# Designing a minibinder for a phage tail assembly chaperone

Target, from Oxalobacter aliiformigenes (possibly a single domain of the chaperone): MGVTLLGKEAILGAKDAHQEIVHVEEWGGSVCIRAMSGAERDDFRAAIEGTDTSLVGKFEAPLLALTLVDETGKRLFTIDDVEALRAKSARVLDRLTRIALRVNGMSDEAQEEATKN

Starting binder, 67 residues: LEEEVEKAIDKVVDALVKEGGIDVDGAVMFFNMYLHIMFPGQLSPEEARKYVKEFKEKYIKKLKEAQ

A model of the two together, with the target as the first chain:
Amino acid sequence: MGVTLLGKEAILGAKDAHQEIVHVEEWGGSVCIRAMSGAERDDFRAAIEGTDTSLVGKFEAPLLALTLVDETGKRLFTIDDVEALRAKSARVLDRLTRIALRVNGMSDEAQEEATKN
Amino acid sequence: LEEEVEKAIDKVVDALVKEGGIDVDGAVMFFNMYLHIMFPGQLSPEEARKYVKEFKEKYIKKLKEAQ
Repeated sequence: MGVTLLGKEAILGAKDAHQEIVHVEEWGGSVCIRAMSGAERDDFRAAIEGTDTSLVGKFEAPLLALTLVDETGKRLFTIDDVEALRAKSARVLDRLTRIALRVNGMSDEAQEEATKN
Repeated sequence: LEEEVEKAIDKVVDALVKEGGIDVDGAVMFFNMYLHIMFPGQLSPEEARKYVKEFKEKYIKKLKEAQ
């Protein structure tokens, strides 16, 4: 029983993005948050690099636009919707952002714990 | 690498304080994300925790100086 290596088509066809269903009481339902693709992460990095020093208040909506998906994994929002997302409750946006970061491997429970202390 | 991360700490601290400062938890969340985006695969978890702690200490200090 040796290791079996994946071929090109198996790699490209594999579903490899982590996602979570999150209940949002304030919105009366649930949403799905999915990890960004490499292309989406590159787009997000470019948005952060090219900007405006008010980054924390402005990154949450773009991040959510890149990570909120329907049941088929299709994004619900585009860049044209960022301002509409930014208008939603800051408390809800912050909560979903923390989940989106965790789903993308950009948070650490120890780091979050140190922040609370 | 260390010099680059230290510059990033100072840059982000100064930018957030210039914008009026946000709560410390939000700033730390942002900086942790920033490290993952800007230095992908370059920091061990231990190194990342060290830099996030350093960022937090500098941010709190700069916020107090701005008051």

The site combines a hydrophobic patch (target F44, I48, L55, V56, F59, L101 and M106) with polar neighbours such as T53, E60 and Q111. The binder lays helix 2 across the patch, with helix 1 beside target T53 and V56.

All structures and binding outcomes here are computed estimates, not measurements. Each variant alters the incumbent, the best design so far. Replacements are in the binder, and their contact partners belong to the target.

1. L16, in helix 1, rests on target V56, while loop residue I22 has no stable contact. Is predicted binding stronger or weaker with L16A+I22V? Much stronger, and this variant becomes the incumbent. A16 still meets V56, V22 grazes V56 and G57, binder V12 and F30 reach T53, and binder H36 hydrogen-bonds to Q111. Smaller side chains may let the binder settle closer, though neither replacement is tested alone.

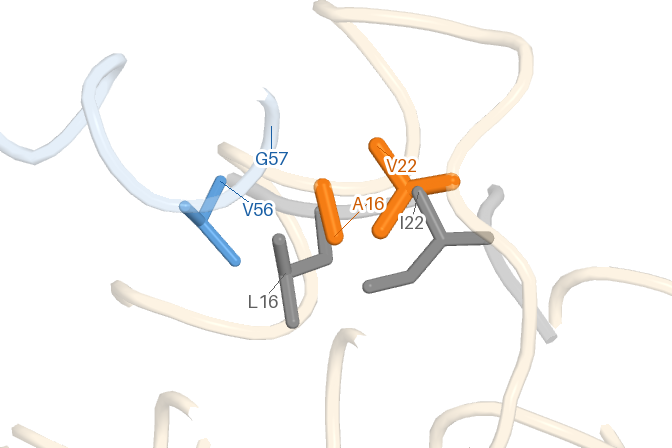
L16A+I22V beside target V56 and G57, with old side chains gray, new ones orange and target residues blue. Only one of the repeated predictions is pictured each time, with dashes for its possible hydrogen bonds; a bond that most other predictions lack is treated as absent in the text.

2. F30, in helix 2, lies against target T53, L55, V56 and F59; P45, in helix 3, meets T115. Should F30Q+P45K be avoided? Yes, predicted binding drops sharply. Q30 hydrogen-bonds to the G57 backbone but gives up T53 and L55, and K45 has no lasting partner. A polar amide probably substitutes poorly for a ring in this greasy patch.

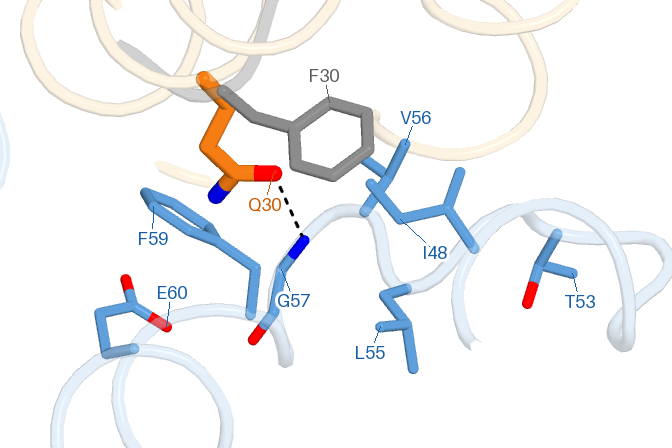
F30Q among target T53, L55, V56, G57 and F59.

3. E19, in helix 1, brushes target S54, G57 and K58; in helix 3, P45 meets T115 and A48 grazes Q111. Does E19K+P45N+A48E make a better binder than the incumbent? No, it is predicted to be poorer. K19 loses contact and N45 only skims Q111. E48 hydrogen-bonds to Q111, but binder H36 loses its bond there, as does binder N32 with M106, plausibly an unfavorable trade.

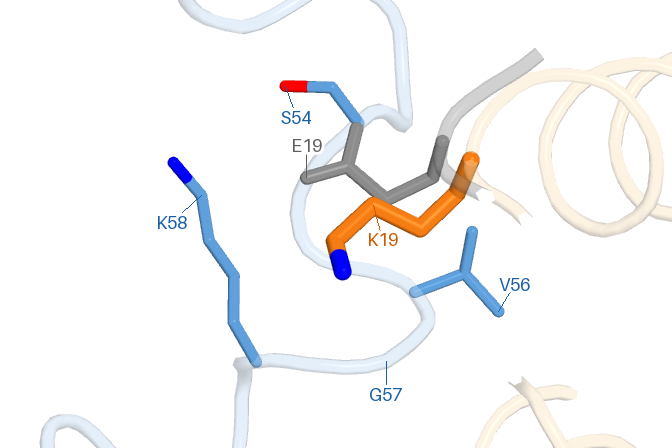
E19K near target S54, G57 and K58.

4. K11, in helix 1, grazes target D52 and T53, F30 sits in the hydrophobic patch, and N32, in helix 2, hydrogen-bonds to the M106 backbone. Is the binder improved by K11R+F30Q+N32W? It appears not; modelled binding worsens greatly. No reliable pose emerges, so contacts cannot explain the loss, although F30Q is again a suspect.

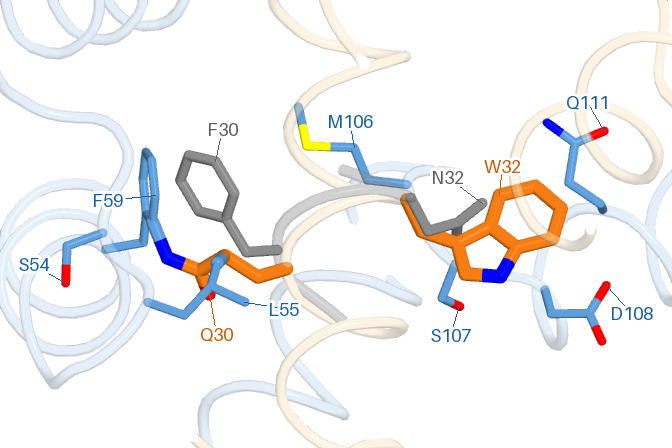
F30Q+N32W with target L55, F59, M106 and D108.

5. G26, in helix 2, lightly touches target F59, N32 bonds to the M106 backbone, and A66, in helix 3, has no stable contact. Does G26K+N32R+A66L give better affinity? Yes, predicted affinity rises, making this the incumbent. K26 lies along G57 and F59, hydrogen-bonds to the G57 backbone and forms a salt bridge with E60. R32 spreads over M106, S107 and D108, while L66 stays unengaged. Long, positive side chains seem suited to these acidic edges, though their separate contributions are unknown.

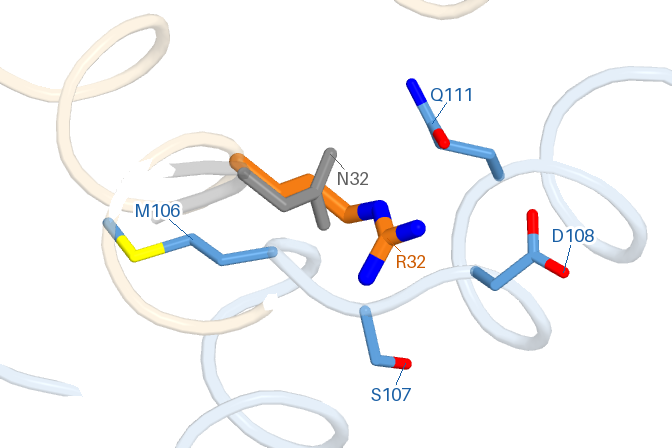
N32R beside target M106, S107 and D108.

6. A15, in helix 1, meets target T53; in helix 2, A27 brushes V56 and M33 nestles among F44, F59, L101 and M106. Does A15G+A27V+M33Q hold on as well as the incumbent? No, its predicted hold is far weaker, with no dependable pose. Burying a polar glutamine could be costly, and glycine could loosen helix 1.

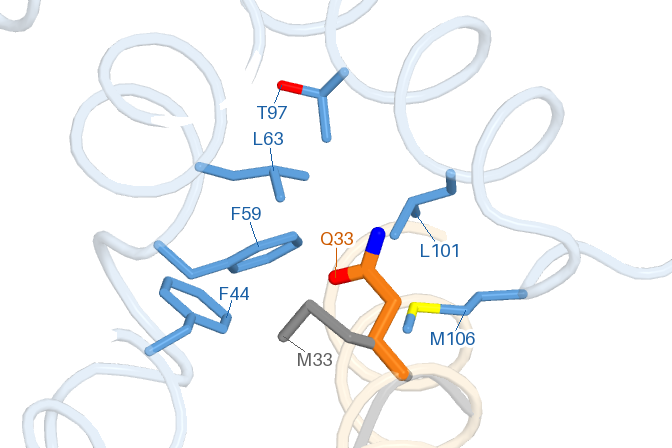
M33Q, laid onto the earlier design's pose, among target F44, F59, L101 and M106.

7. Along helix 2, F30 touches target I48, T53, L55, V56 and F59, M33 occupies the adjoining patch, and I37 meets F44, R45 and I48. Is binding expected to be stronger or weaker with F30H+M33Y+I37F? Much weaker. The binder cannot be placed with confidence, so any explanation is tentative: histidine adds polarity, and the other new rings may crowd the interface.

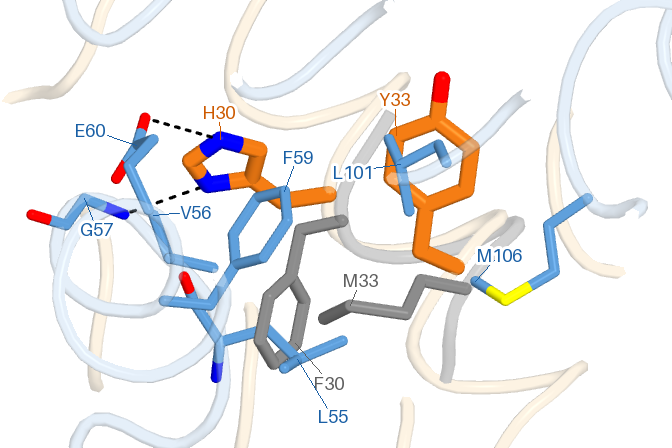
F30H+M33Y with target L55, V56, F59, L101 and M106.

8. K11 skims target D52 and T53, while F30 spans the patch from I48 to F59. Should K11E+F30M be avoided? Yes, computed binding falls steeply. E11 has no steady partner, M30 keeps only V56 and F59, and binder K26 loses its bond to G57. Methionine is hydrophobic too, which suggests that the ring's shape matters, although the charge reversal may contribute.

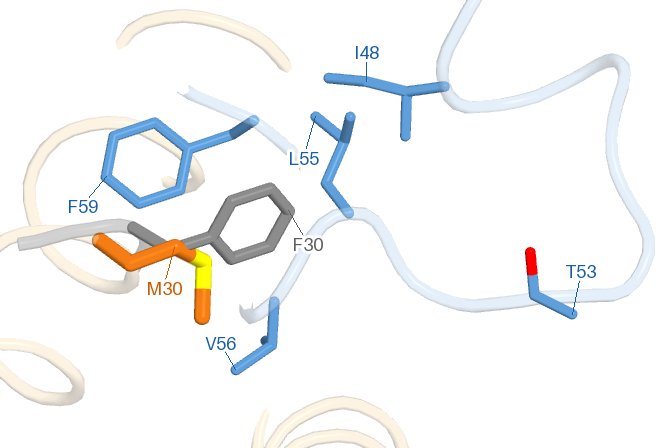
F30M among target I48, T53, L55, V56 and F59.

9. F30 covers that same patch, and R32 lies over target M106, S107 and D108. Is the F30H+R32S variant a better binder? No, it is predicted to be far poorer. H30 retains L55, V56 and F59 but misses I48 and T53. S32 exchanges arginine's broad contact for a hydrogen bond to the M106 backbone. Reduced coverage at both positions is a likely cause.

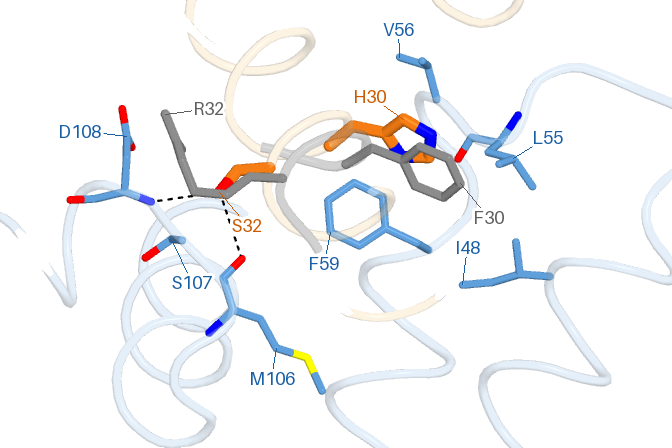
F30H+R32S with target L55, V56, F59, M106 and D108.

10. K11 brushes target D52 and T53, and K26 engages G57, F59 and E60. Does K11Y+K26S improve the binder? Apparently not; predicted binding is much worse. Y11 settles against T53, but S26 merely grazes F59 and E60. Serine, short and uncharged, keeps neither the backbone bond nor the salt bridge, which probably outweighs the tyrosine's contact.

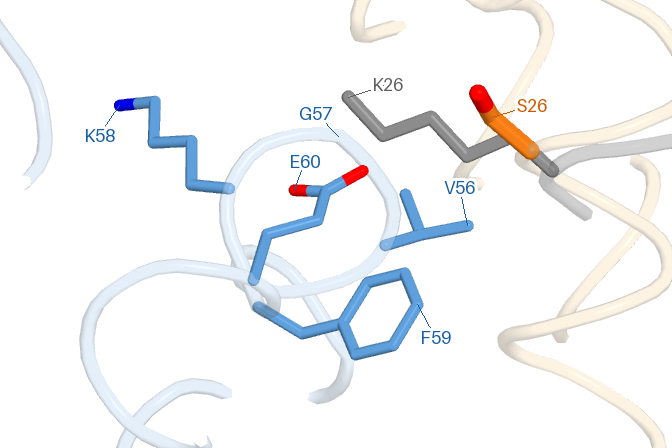
K26S beside target G57, F59 and E60.

11. E19 rests on target S54, K26 bonds to G57 and E60, and F30 fills the hydrophobic patch. Does E19L+K26R+F30V raise affinity? No, expected affinity is far lower. L19 meets V56, and R26 pairs with E60 and D94 while its backbone partner shifts to V56. V30 reaches only V56 and F59, so the extra charge pairing seemingly cannot offset the lost packing.

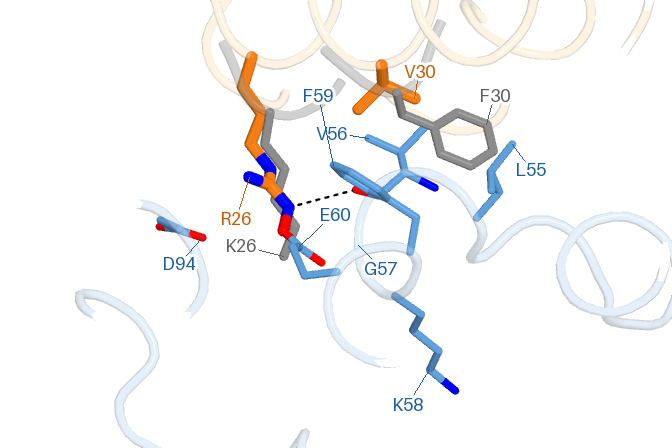
K26R+F30V with target V56, F59, E60 and D94.

12. A15 and A16 sit against target T53 and V56 respectively, and K26 links G57 and E60. Does A15V+A16S+K26Y grip as well as the incumbent? No, its modelled grip is much weaker. V15 adds V56, which S16 now hardly reaches. Y26 preserves packing and hydrogen-bonds to E60, but lacks the salt bridge and the G57 bond, perhaps the more valuable interactions.

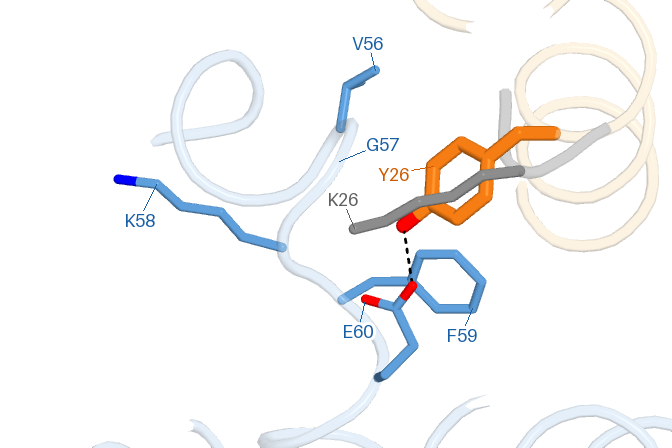
K26Y beside target G57, F59 and E60.

13. M29, in helix 2, touches target F59, R98 and L101, loop residue Q42 has no stable contact, and A48 grazes Q111. Is predicted binding stronger or weaker with M29L+Q42L+A48I? Stronger, and the variant becomes the incumbent. L29 keeps R98 and L101 but leaves F59, L42 remains unengaged, binder I48 presses against Q111, and binder V22 settles onto G57. Closer packing at the margins may explain the gain, but no replacement earns sole credit.

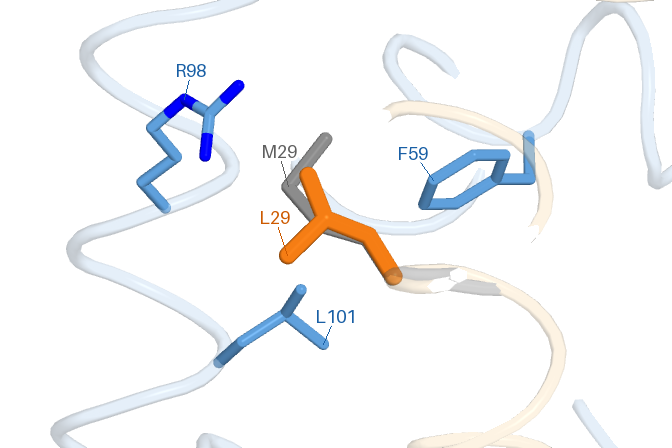
M29L near target F59, R98 and L101.

14. In helix 2, Y34 meets target I48, and M38 meets target R45, I48 and E49; binder P45 skims Q111 and T115. Should Y34P+M38S+P45V be avoided? Yes, predicted binding drops greatly. P34 still touches target I48, S38 hydrogen-bonds to E49, and V45 rests on T115. Proline may distort the main binding helix, while serine gives up methionine's packing.

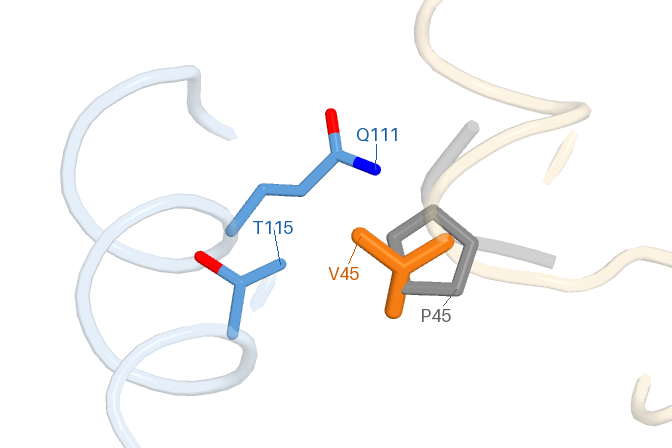
P45V near target Q111 and T115.

15. K26 pairs with target E60 and bonds to G57, while I37 lies against target F44, R45, I48 and M106. Does K26E+I37A make a better binder? No, a far poorer one is predicted. E26 sits near the acidic E60 and D94, and A37 only brushes target R45 and I48. Repulsion and lost hydrophobic bulk probably both contribute.

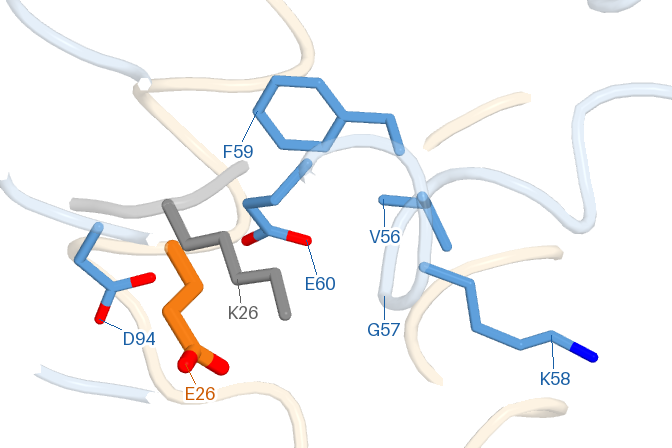
K26E with target G57, E60 and D94.

16. A16 touches target V56, V22 touches V56 and G57, and M38 meets target R45, I48 and E49. Is the binder improved by A16R+V22T+M38L? It appears not; computed binding is much worse. R16 hydrogen-bonds to the V56 backbone, but T22 disengages, L38 loses target I48, and binder K26 leaves G57 and F59. A bulky residue at position 16 may push this region away.

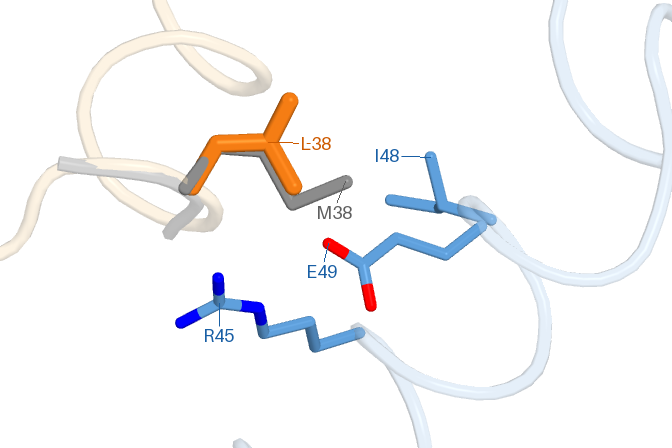
M38L beside target R45, I48 and E49.

The best design is variant 13, carrying L16A+I22V+G26K+M29L+N32R+Q42L+A48I+A66L. Its interface is confidently modelled, and its predicted binding is far better than the starting binder's.

Final sequence: LEEEVEKAIDKVVDAAVKEGGVDVDKAVLFFRMYLHIMFPGLLSPEEIRKYVKEFKEKYIKKLKELQ

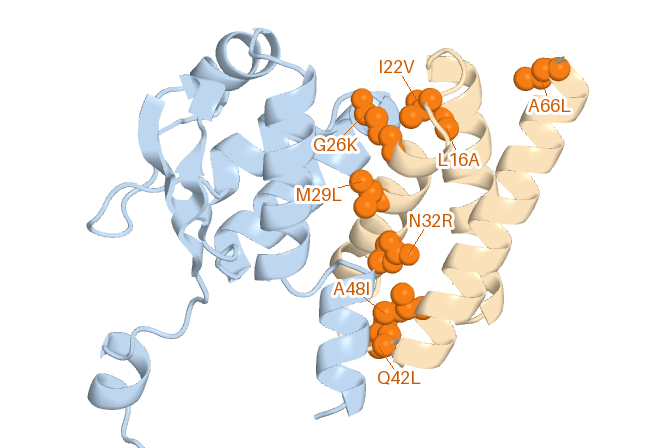
The final complex, with the target pale blue, the binder pale orange and side chains changed from the start as orange spheres.

The predictions favor a hydrophobic face on binder helix 2: phenylalanine at 30 against target L55, V56 and F59, methionine at 33 and isoleucine at 37 around target F44, and support from binder L29, Y34 and M38. At the edges, they favor lysine at 26 for target G57 and E60, and arginine at 32 along target M106 to D108, near the bond from binder H36 to the target G105 backbone. Compact nonpolar residues at 15, 16 and 22 suit the target stretch from T53 to G57, and isoleucine at 48 reaches target Q111.

They disfavor losing the phenyl ring at 30, an acidic or short residue at 26, polar residues at 33, proline within helix 2, and bulk at 16. Since every variant combines replacements, each of these preferences remains an inference.